Fitting a helical minibinder to ADP-sugar pyrophosphatase

How does a pair of helices hold on to a surface made largely of loops? Our site on ADP-sugar pyrophosphatase mixes oily side chains with acidic ones and exposed backbone, and any polar group that a binder covers must be compensated for the water it loses. All structures and binding outcomes here are computed predictions, not measurements.

Here is the target: MSNCEEPKVTTAPHIVKEGLMASGKWVKLEKTTYVDQAGNTRTWETVKRTTRQTNSADGVGIIALLKRTLHKDCVVMVKQFRPPLGCCSLEFPAGLIDEGETAEAAALRELKEETGYKGEVVGVTPVTCLDPGLSNCTTQIILVNINGDDMENINPTQQLGDGEFVEVILVPLDEFQMKIDDLLKKEKIVVDSKVYIFAMGMVQAFFKPRELPVLKQ

And here is our starting binder, 94 residues long: GVGDVDTTGLSPSQKKRIAALQKEAEPIEKVKQEFQAKQRKLLAKYKAAKKDPKATKAEIKDLEAQIKAVVKEIRAHMARYQAIDKQIHRVMAQ

Folding the sequences together gives this model.
């Protein structure tokens, strides 16, 4: 037996193969065989979408700020029933990127369809993961400004597909976390983690810029 | 939209009904645009009054009320226009 006082790094971890375990129309389950940092072969159960376009994230999420001269600035949120959760979820508007569509175009299309608002892109994140211990799903977050005084946004009308039921909720930016917490207390809903992290970041930016946000639920 | 309708292949009766609906929508669209122009002017006055130390609270409240009234008119005319658009599409589907 030998003792080694230095870390042993023989190869970078890498995927060896991927085998299909089950597939539906929209989602598949794979067995991922990989080599870990110690050189051991291991397996992982991986969820993937069947819909990802070449060289694209799976989808977009939209942080849209609605600005109206006579009202507080609001973040445009959506609430919808999520079968995997068995209840409604409070989320940013979101959707999959279609074939031949940029992330920016997908975001503006999804925002218009789900909320009726027409906005302008002001920022795009890198491709990010969603739940990497479970899936390879990726998204880009698109920052959108909405001129709520514009005629196109005075009477927004949703364009929902068959079987889609989406409720639009306008949440004041300066009360964002408080309003989210109120909804969670009054309703049997779940909030998307991206939404709550955004809420915590807003508190951090305003009140405690040099501390981690510590929130008591 | 009401003005962006392809009538190729429709009967003479359908074309006549659609033309009548399009004519009905013309003054509605014109009034919408007039209220939108009024809204833009009122919003500019409101923003200027908010920065003007001589502007009174009553003057600012009055501008707010005028803006709200104009927005209500815009919404009403948008609804009438949309109703005509729906009628046109029903005629096309006959």
């Amino acid at each position: 037996m030998s003792n080694c006082e230095e870390p042993k790094v023989t190869t970078a971890p890498h995927i060896v193969k991927e085998g299909l375990m089950a597939s539906g129309k929209w989602v598949k389950l794979e067995k991922t065989t990989y080599v870990d940092q110690a050189g051991n072969t291991r397996t992982w159960e991986t969820v993937k979408r069947t819909t990802r376009q070449t060289n694209s994230a799976d989808g977009v999420g939209i942080i849209a700020l609605l600005k109206r001269t006579l009202h507080k600035d609001c973040v445009v949120m959506v609430k919808q029933f999520r079968p995997p959760l068995g209840c409604c979820s409070l989320e940013f508007p979101a959707g999959l990127i279609d074939e031949g569509e940029t992330a920016e175009a997908a975001a503006l299309r999804e925002l218009k369809e789900e909320t009726g608002y027409k906005g302008e892109v002001v920022g795009v994140t890198p491709v990010t993961c969603l739940d990497p211990g479970l899936s390879n799903c990726t998204t880009q977050i698109i920052l959108v400004n909405i001129n709520g005084d514009d005629m196109e946004n005075i009477n927004p009308t949703q364009q929902l597909g068959d079987g889609e039921f989406v409720e639009v909720i306008l949440v004041p930016l300066d009360e964002f976390q408080m309003k989210i917490d109120d909804l969670l207390k009054k309703e049997k809903i779940v909030v998307d983690s991206k939404v709550y992290i955004f809420a915590m970041g807003m508190v951090q930016a305003f009140f405690k810029p040099r501390e981690l946000p510590v929130l008591k639920q | 939209g009401v003005g962006d309708v392809d009538t190729t292949g429709l009967s003479p009766s359908q074309k006549k009904r659609i033309a009548a609906l399009q004519k009905e929508a013309e003054p509605i669209e014109k009034v919408k645009q007039e209220f939108q122009a009024k809204q833009r002017k009122l919003l500019a006055k409101y923003k200027a009054a908010k920065k003007d130390p001589k502007a009174t609270k009553a003057e600012i409240k009055d501008l707010e009320a005028q803006i709200k009234a104009v927005v209500k008119e815009i919404r009403a005319h948008m609804a009438r226009y949309q109703a005509i658009d729906k009628q046109i599409h029903r005629v096309m589907a006959q």

Each mutant carries one substitution in the binder and is compared with the best design so far, which we call the reference.

We begin with p.Gln39Met. In the binder's first helix, Gln39 makes a hydrogen bond to the backbone of target Asp149. In simulations of the complex, the mutant is predicted to bind about as favorably as the reference. Methionine only grazes target Asp149 and Ile154, but binder Val71 now meets Ile154, and binder Gln82 hydrogen-bonds to target Asn155. These gains may offset the lost bond. We keep glutamine.

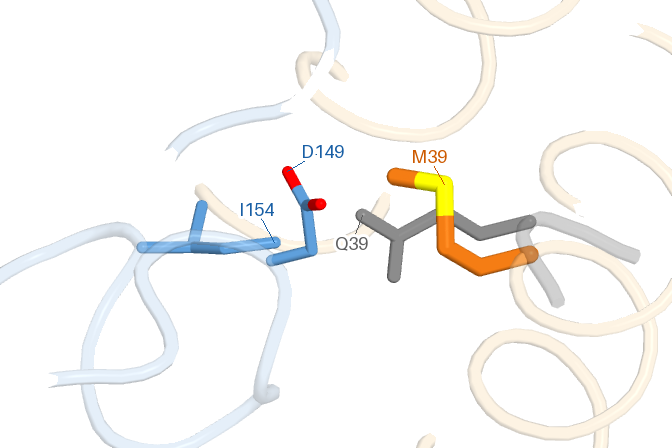
The p.Gln39Met substitution, with the old side chain in gray, the new one in orange, and target Asp149 and Ile154 in blue. Only one of the repeated predictions is pictured each time, with dashes for its possible hydrogen bonds; a bond that most other predictions lack is treated as absent in the text.

Next, p.Gln39Asn shortens the amide side chain that reaches the backbone of target Asp149. Predicted affinity turns out essentially unchanged. Asparagine loses the hydrogen bond and scarcely reaches target Asp149 or Ile154, so that bond appears dispensable in this design.

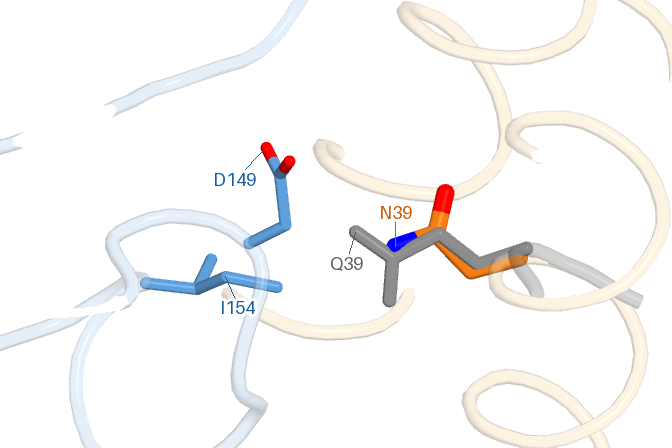
The p.Gln39Asn substitution beside target Asp149 and Ile154.

With p.Gln39Lys, a positive charge replaces that same hydrogen-bonding amide. Relative to the reference, this is predicted to be highly detrimental to binding. The model finds no reliable way to seat the binder, so we have no contacts to interpret. Lysine near an aspartate sounds attractive, but glutamine's partner is the backbone, and partly burying a charge there may cost more than it returns.

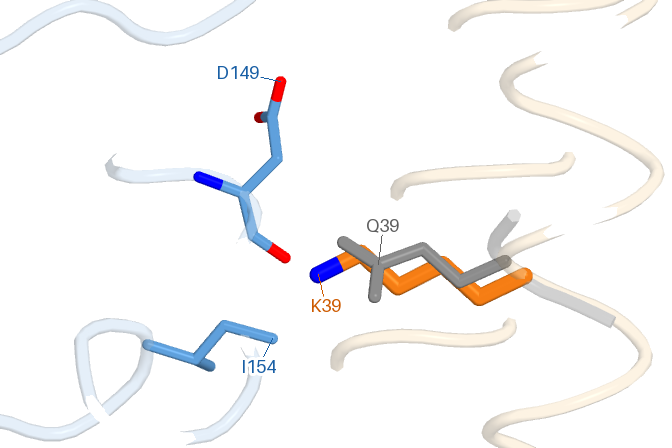
The p.Gln39Lys mutant laid onto the reference pose, with target Asp149 and Ile154.

Farther along the first helix, p.Lys47Arg changes a residue that rests against target Thr69. It would seem to leave modelled affinity where it was. Arginine keeps the charge and only brushes Thr69, which suggests that close packing at this position contributes little.

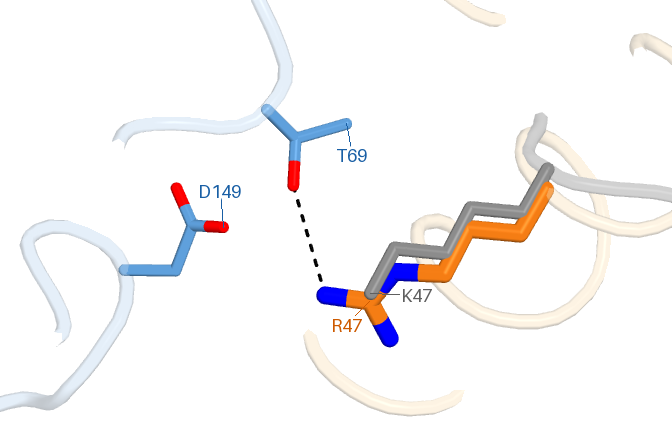
The p.Lys47Arg substitution with target Thr69 and Asp149.

On the second helix, p.Ile74Val trims a carbon from a side chain lying against target Met151 and Ile154. By the model's reckoning, the mutant is about as good a binder as the reference. Valine keeps both contacts, and binder Gln82 gains a hydrogen bond to the backbone of target Asn155. The extra carbon seems unnecessary, but a tie does not change our reference.

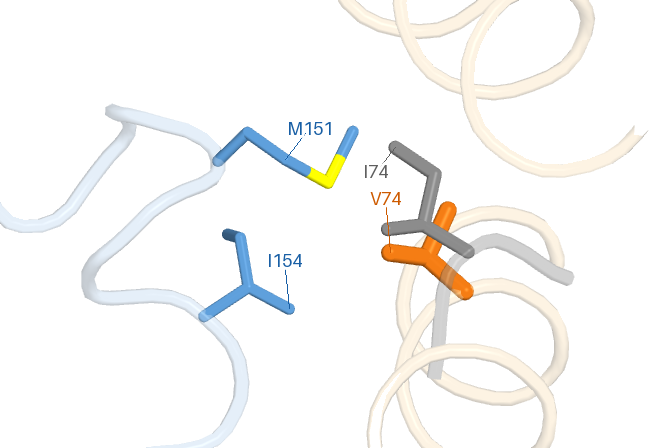
The p.Ile74Val substitution beside target Met151 and Ile154.

Now consider p.Tyr46Trp, which enlarges an aromatic side chain resting on target Thr69 and Leu70. For this mutant, predicted binding is greatly diminished. No convincing arrangement of the complex emerges. Perhaps the fused rings of tryptophan cannot fit against the loop as tyrosine does, though the missing hydroxyl could also matter.

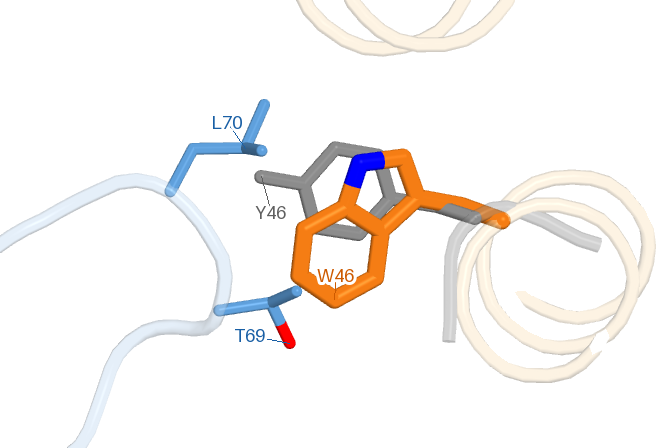
The p.Tyr46Trp substitution with target Thr69 and Leu70.

One helical turn back, p.Leu43Ile moves the branch point of a side chain that touches target Thr69 and Asp149. In simulations, this mutant is predicted to bind more favorably than the reference. Isoleucine keeps both partners. Elsewhere, binder Gln36 gains hydrogen bonds to the backbone of target Asp149 and Met151, and binder Glu64 meets target Leu70, while binder Ile74 lets go of Met151. The new shape plausibly lets the helix settle better against the target. We carry Ile43 forward.

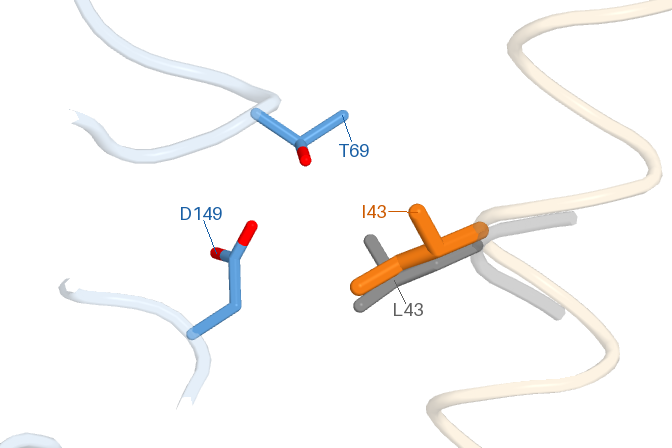
The p.Leu43Ile substitution beside target Thr69 and Asp149.

On this new reference, p.Gln39Leu puts a hydrocarbon where glutamine bonds to the backbone of target Asp149. Computed affinity turns out much the same. Leucine only skims target Asp149 and Ile154, and binder Gln36 also loses its bond to Asp149. In possible compensation, binder Ile74 regains target Met151, and binder Arg75 and Gln82 engage target Asn155. Glutamine stays.

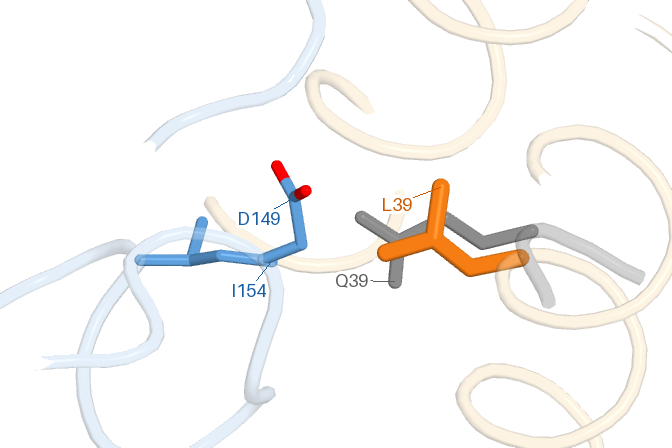
The p.Gln39Leu substitution with target Asp149 and Ile154.

With p.Ser13Asp, we add a negative charge near the start of the first helix, where serine has no lasting contact with the target. The prediction is that this is neutral for binding. Aspartate makes no lasting contact either. Binder Gln36 loses its bonds to the backbone of target Asp149 and Met151, which cautions us against crediting those bonds alone for the benefit of Ile43.

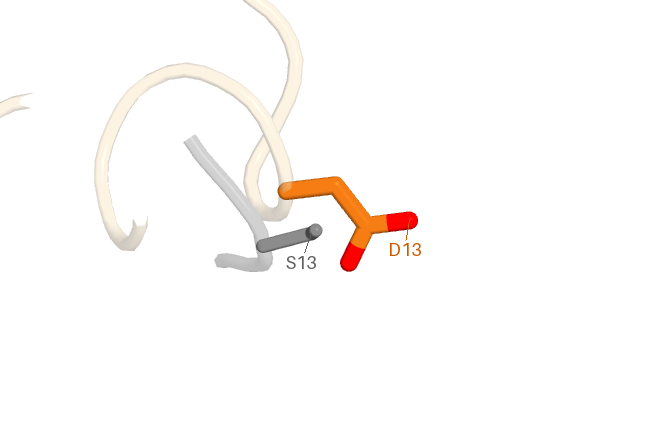
The p.Ser13Asp substitution, with no target residue near enough to draw.

Back on the second helix, p.Ile74Lys replaces a residue that now leans on target Ile154. It would seem to leave predicted affinity far lower. The model cannot place the binder with confidence. A likely reason is that a long, charged side chain is poorly accommodated beside the oily target residues Met151 and Ile154.

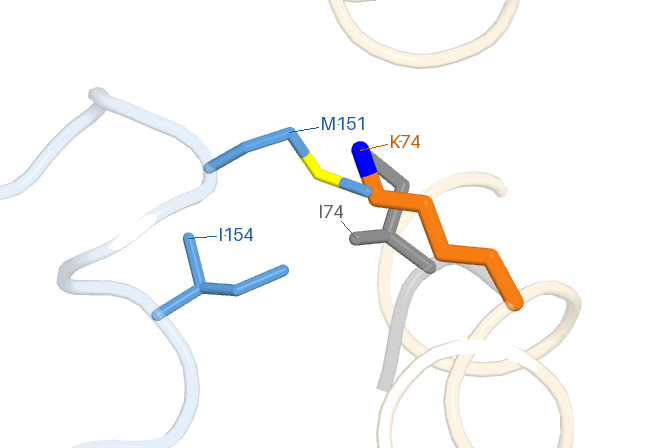
The p.Ile74Lys substitution beside target Met151 and Ile154.

Nearby, p.Ala76Pro changes a helical residue that has no persistent contact with the target. By the model's reckoning, this mutant is a stronger binder than the reference. Proline stays out of contact too, but the interface rearranges. Binder Lys32 forms a salt bridge with target Glu152, and binder Gln36 meets target Asp150. Binder Gln39 trades its backbone bond for packing against target Met151, while binder Arg75 and Met78 release target Ile154 and Asn155, respectively. Proline lacks a backbone amide hydrogen and often bends a helix, so it may reposition these side chains, although the contacts do not establish that. We carry Pro76 forward with Ile43.

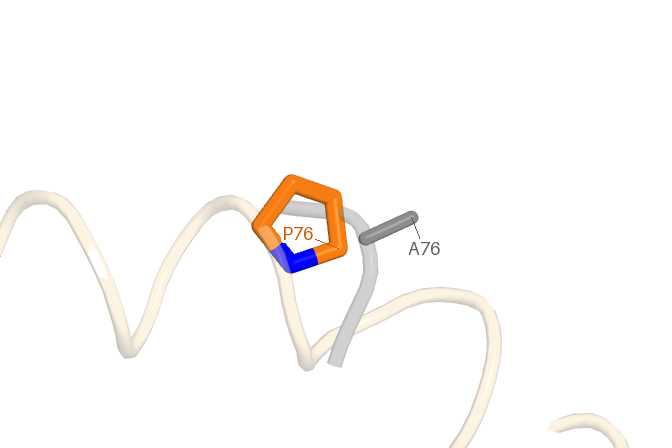
The p.Ala76Pro substitution, with no target residue near enough to draw.

Then comes p.Ile67Ser, which puts a small polar group in place of a side chain packed against target Leu70. In this mutant, modelled binding is sharply diminished. Serine makes no sustained contact, and the binder shifts. Its Lys32 loses the salt bridge, and its Gln36 loses contacts with target Asp149 and Asp150. We can infer that the hydrophobic contact at Leu70 helps keep the wider interface aligned.

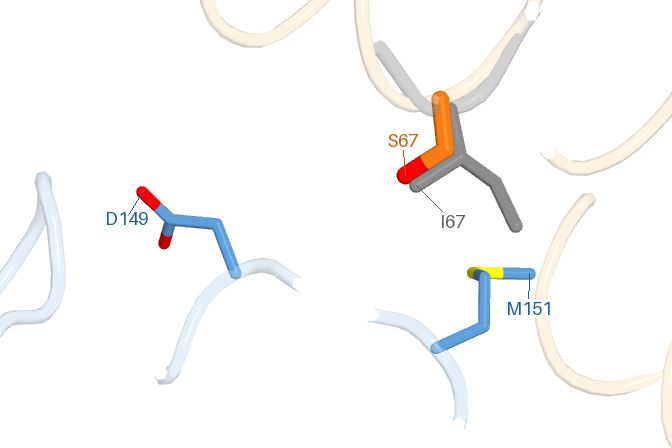
The p.Ile67Ser substitution, with the reference binder laid onto the mutant's pose and target Asp149 and Met151 drawn.

We return to p.Gln39Asn, now that the glutamine lies against target Met151. In simulations, the mutant is predicted to bind less favorably than the reference. Asparagine keeps that contact and even bonds to the backbone of target Asp149. However, binder Gln36 loses its own bond there, and binder Tyr81 leaves target Glu152. The shorter amide may gain its bond at its neighbors' expense. Since this substitution is neutral in the starting design, its effect evidently depends on the surrounding sequence.

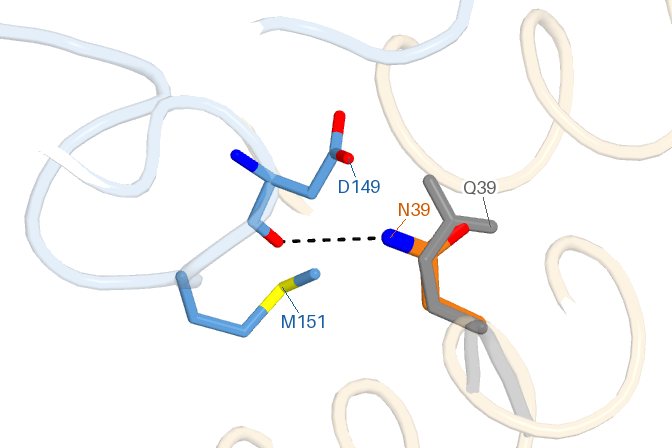
The p.Gln39Asn substitution with target Asp149 and Met151.

In p.Met78Glu, a carboxylate replaces a flexible, nonpolar side chain nestled among target Met151, Glu152 and Ile154. Predicted affinity turns out much lower. Glutamate hardly reaches Met151 and Glu152. Binder Lys32 and Tyr81 both lose hold of target Glu152, and binder Gln39 leaves target Met151. Lost hydrophobic packing and repulsion between the two glutamates probably both contribute.

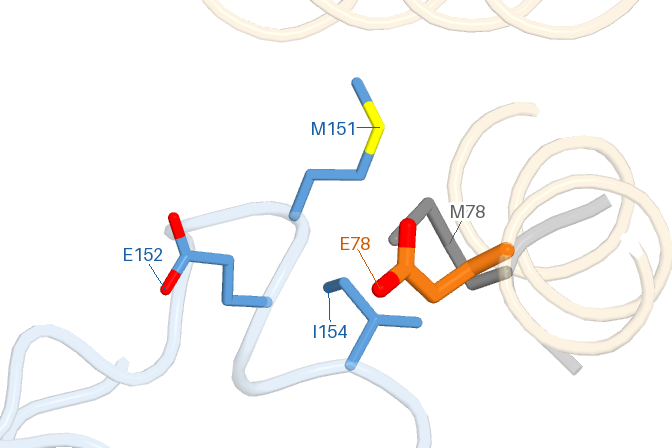
The p.Met78Glu substitution among target Met151, Glu152 and Ile154.

With p.Ile74Ala, a side chain that currently touches target Met151 is cut back to a methyl group. Relative to the reference, this is expected to be beneficial for binding. Alanine makes only glancing contact with target Met151 and Ile154, while binder Gln39 recovers its bond to the backbone of target Asp149. Removing bulk may let the neighbors fit better. Valine's neutral result could reflect too small a trim, or the different sequence around it. Ala74 joins the reference.

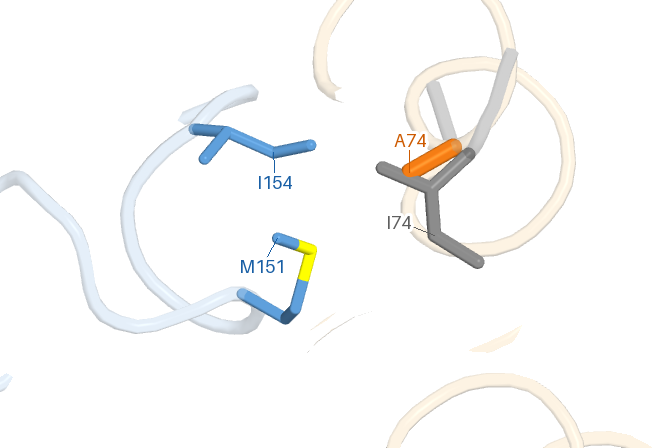
The p.Ile74Ala substitution beside target Met151 and Ile154.

Now take p.Ile43Thr, which keeps the branching of the residue touching target Thr69 and Asp149 but makes it smaller and polar. It would seem to leave computed affinity lower. The binder adopts a different pose, with threonine against target Ile154 instead. Branching alone is apparently insufficient without enough hydrocarbon, and we keep isoleucine.

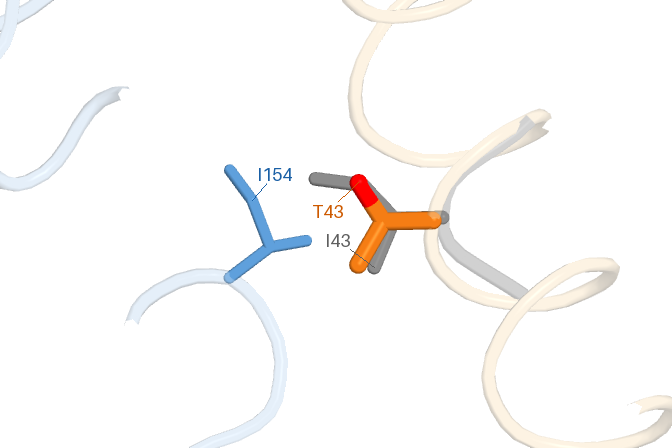
The p.Ile43Thr substitution, with the reference binder laid onto the mutant's pose and target Ile154 drawn.

The best design overall therefore combines p.Leu43Ile, p.Ile74Ala and p.Ala76Pro. It is predicted to bind far better than the starting binder, and its interface is modelled with confidence.

Here is its sequence: GVGDVDTTGLSPSQKKRIAALQKEAEPIEKVKQEFQAKQRKLIAKYKAAKKDPKATKAEIKDLEAQIKAVVKEARPHMARYQAIDKQIHRVMAQ

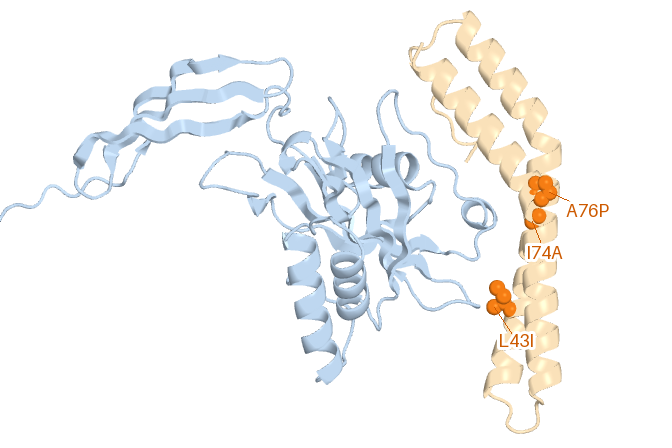
The whole final complex, with the target in pale blue, the binder in pale orange, and side chains that differ from the start as orange spheres.

So what does this target want? Around target Thr69 and Leu70, the predictions favor well-fitted hydrophobic packing from binder Ile43, Tyr46 and Ile67. Around target Met151 and Ile154, they favor the nonpolar binder Met78, accompanied by a small residue at position 74. Proline at binder position 76 appears to help indirectly.

Polar contacts complete the modelled interface. Binder Gln36, Gln39 and Gln82 offer amides to the target's backbone, and binder Lys32 pairs with target Glu152. Of these, only position 39 is tested directly. It tolerates several uncharged residues in the earlier designs, but prefers glutamine to asparagine once Ile43 and Pro76 are present.

The predictions advise against lysine at binder positions 39 and 74, an acid at 78, tryptophan at 46, and small polar residues at 43 and 67. They favor a binder that covers both oily patches with side chains of suitable size and keeps charge out of that packing.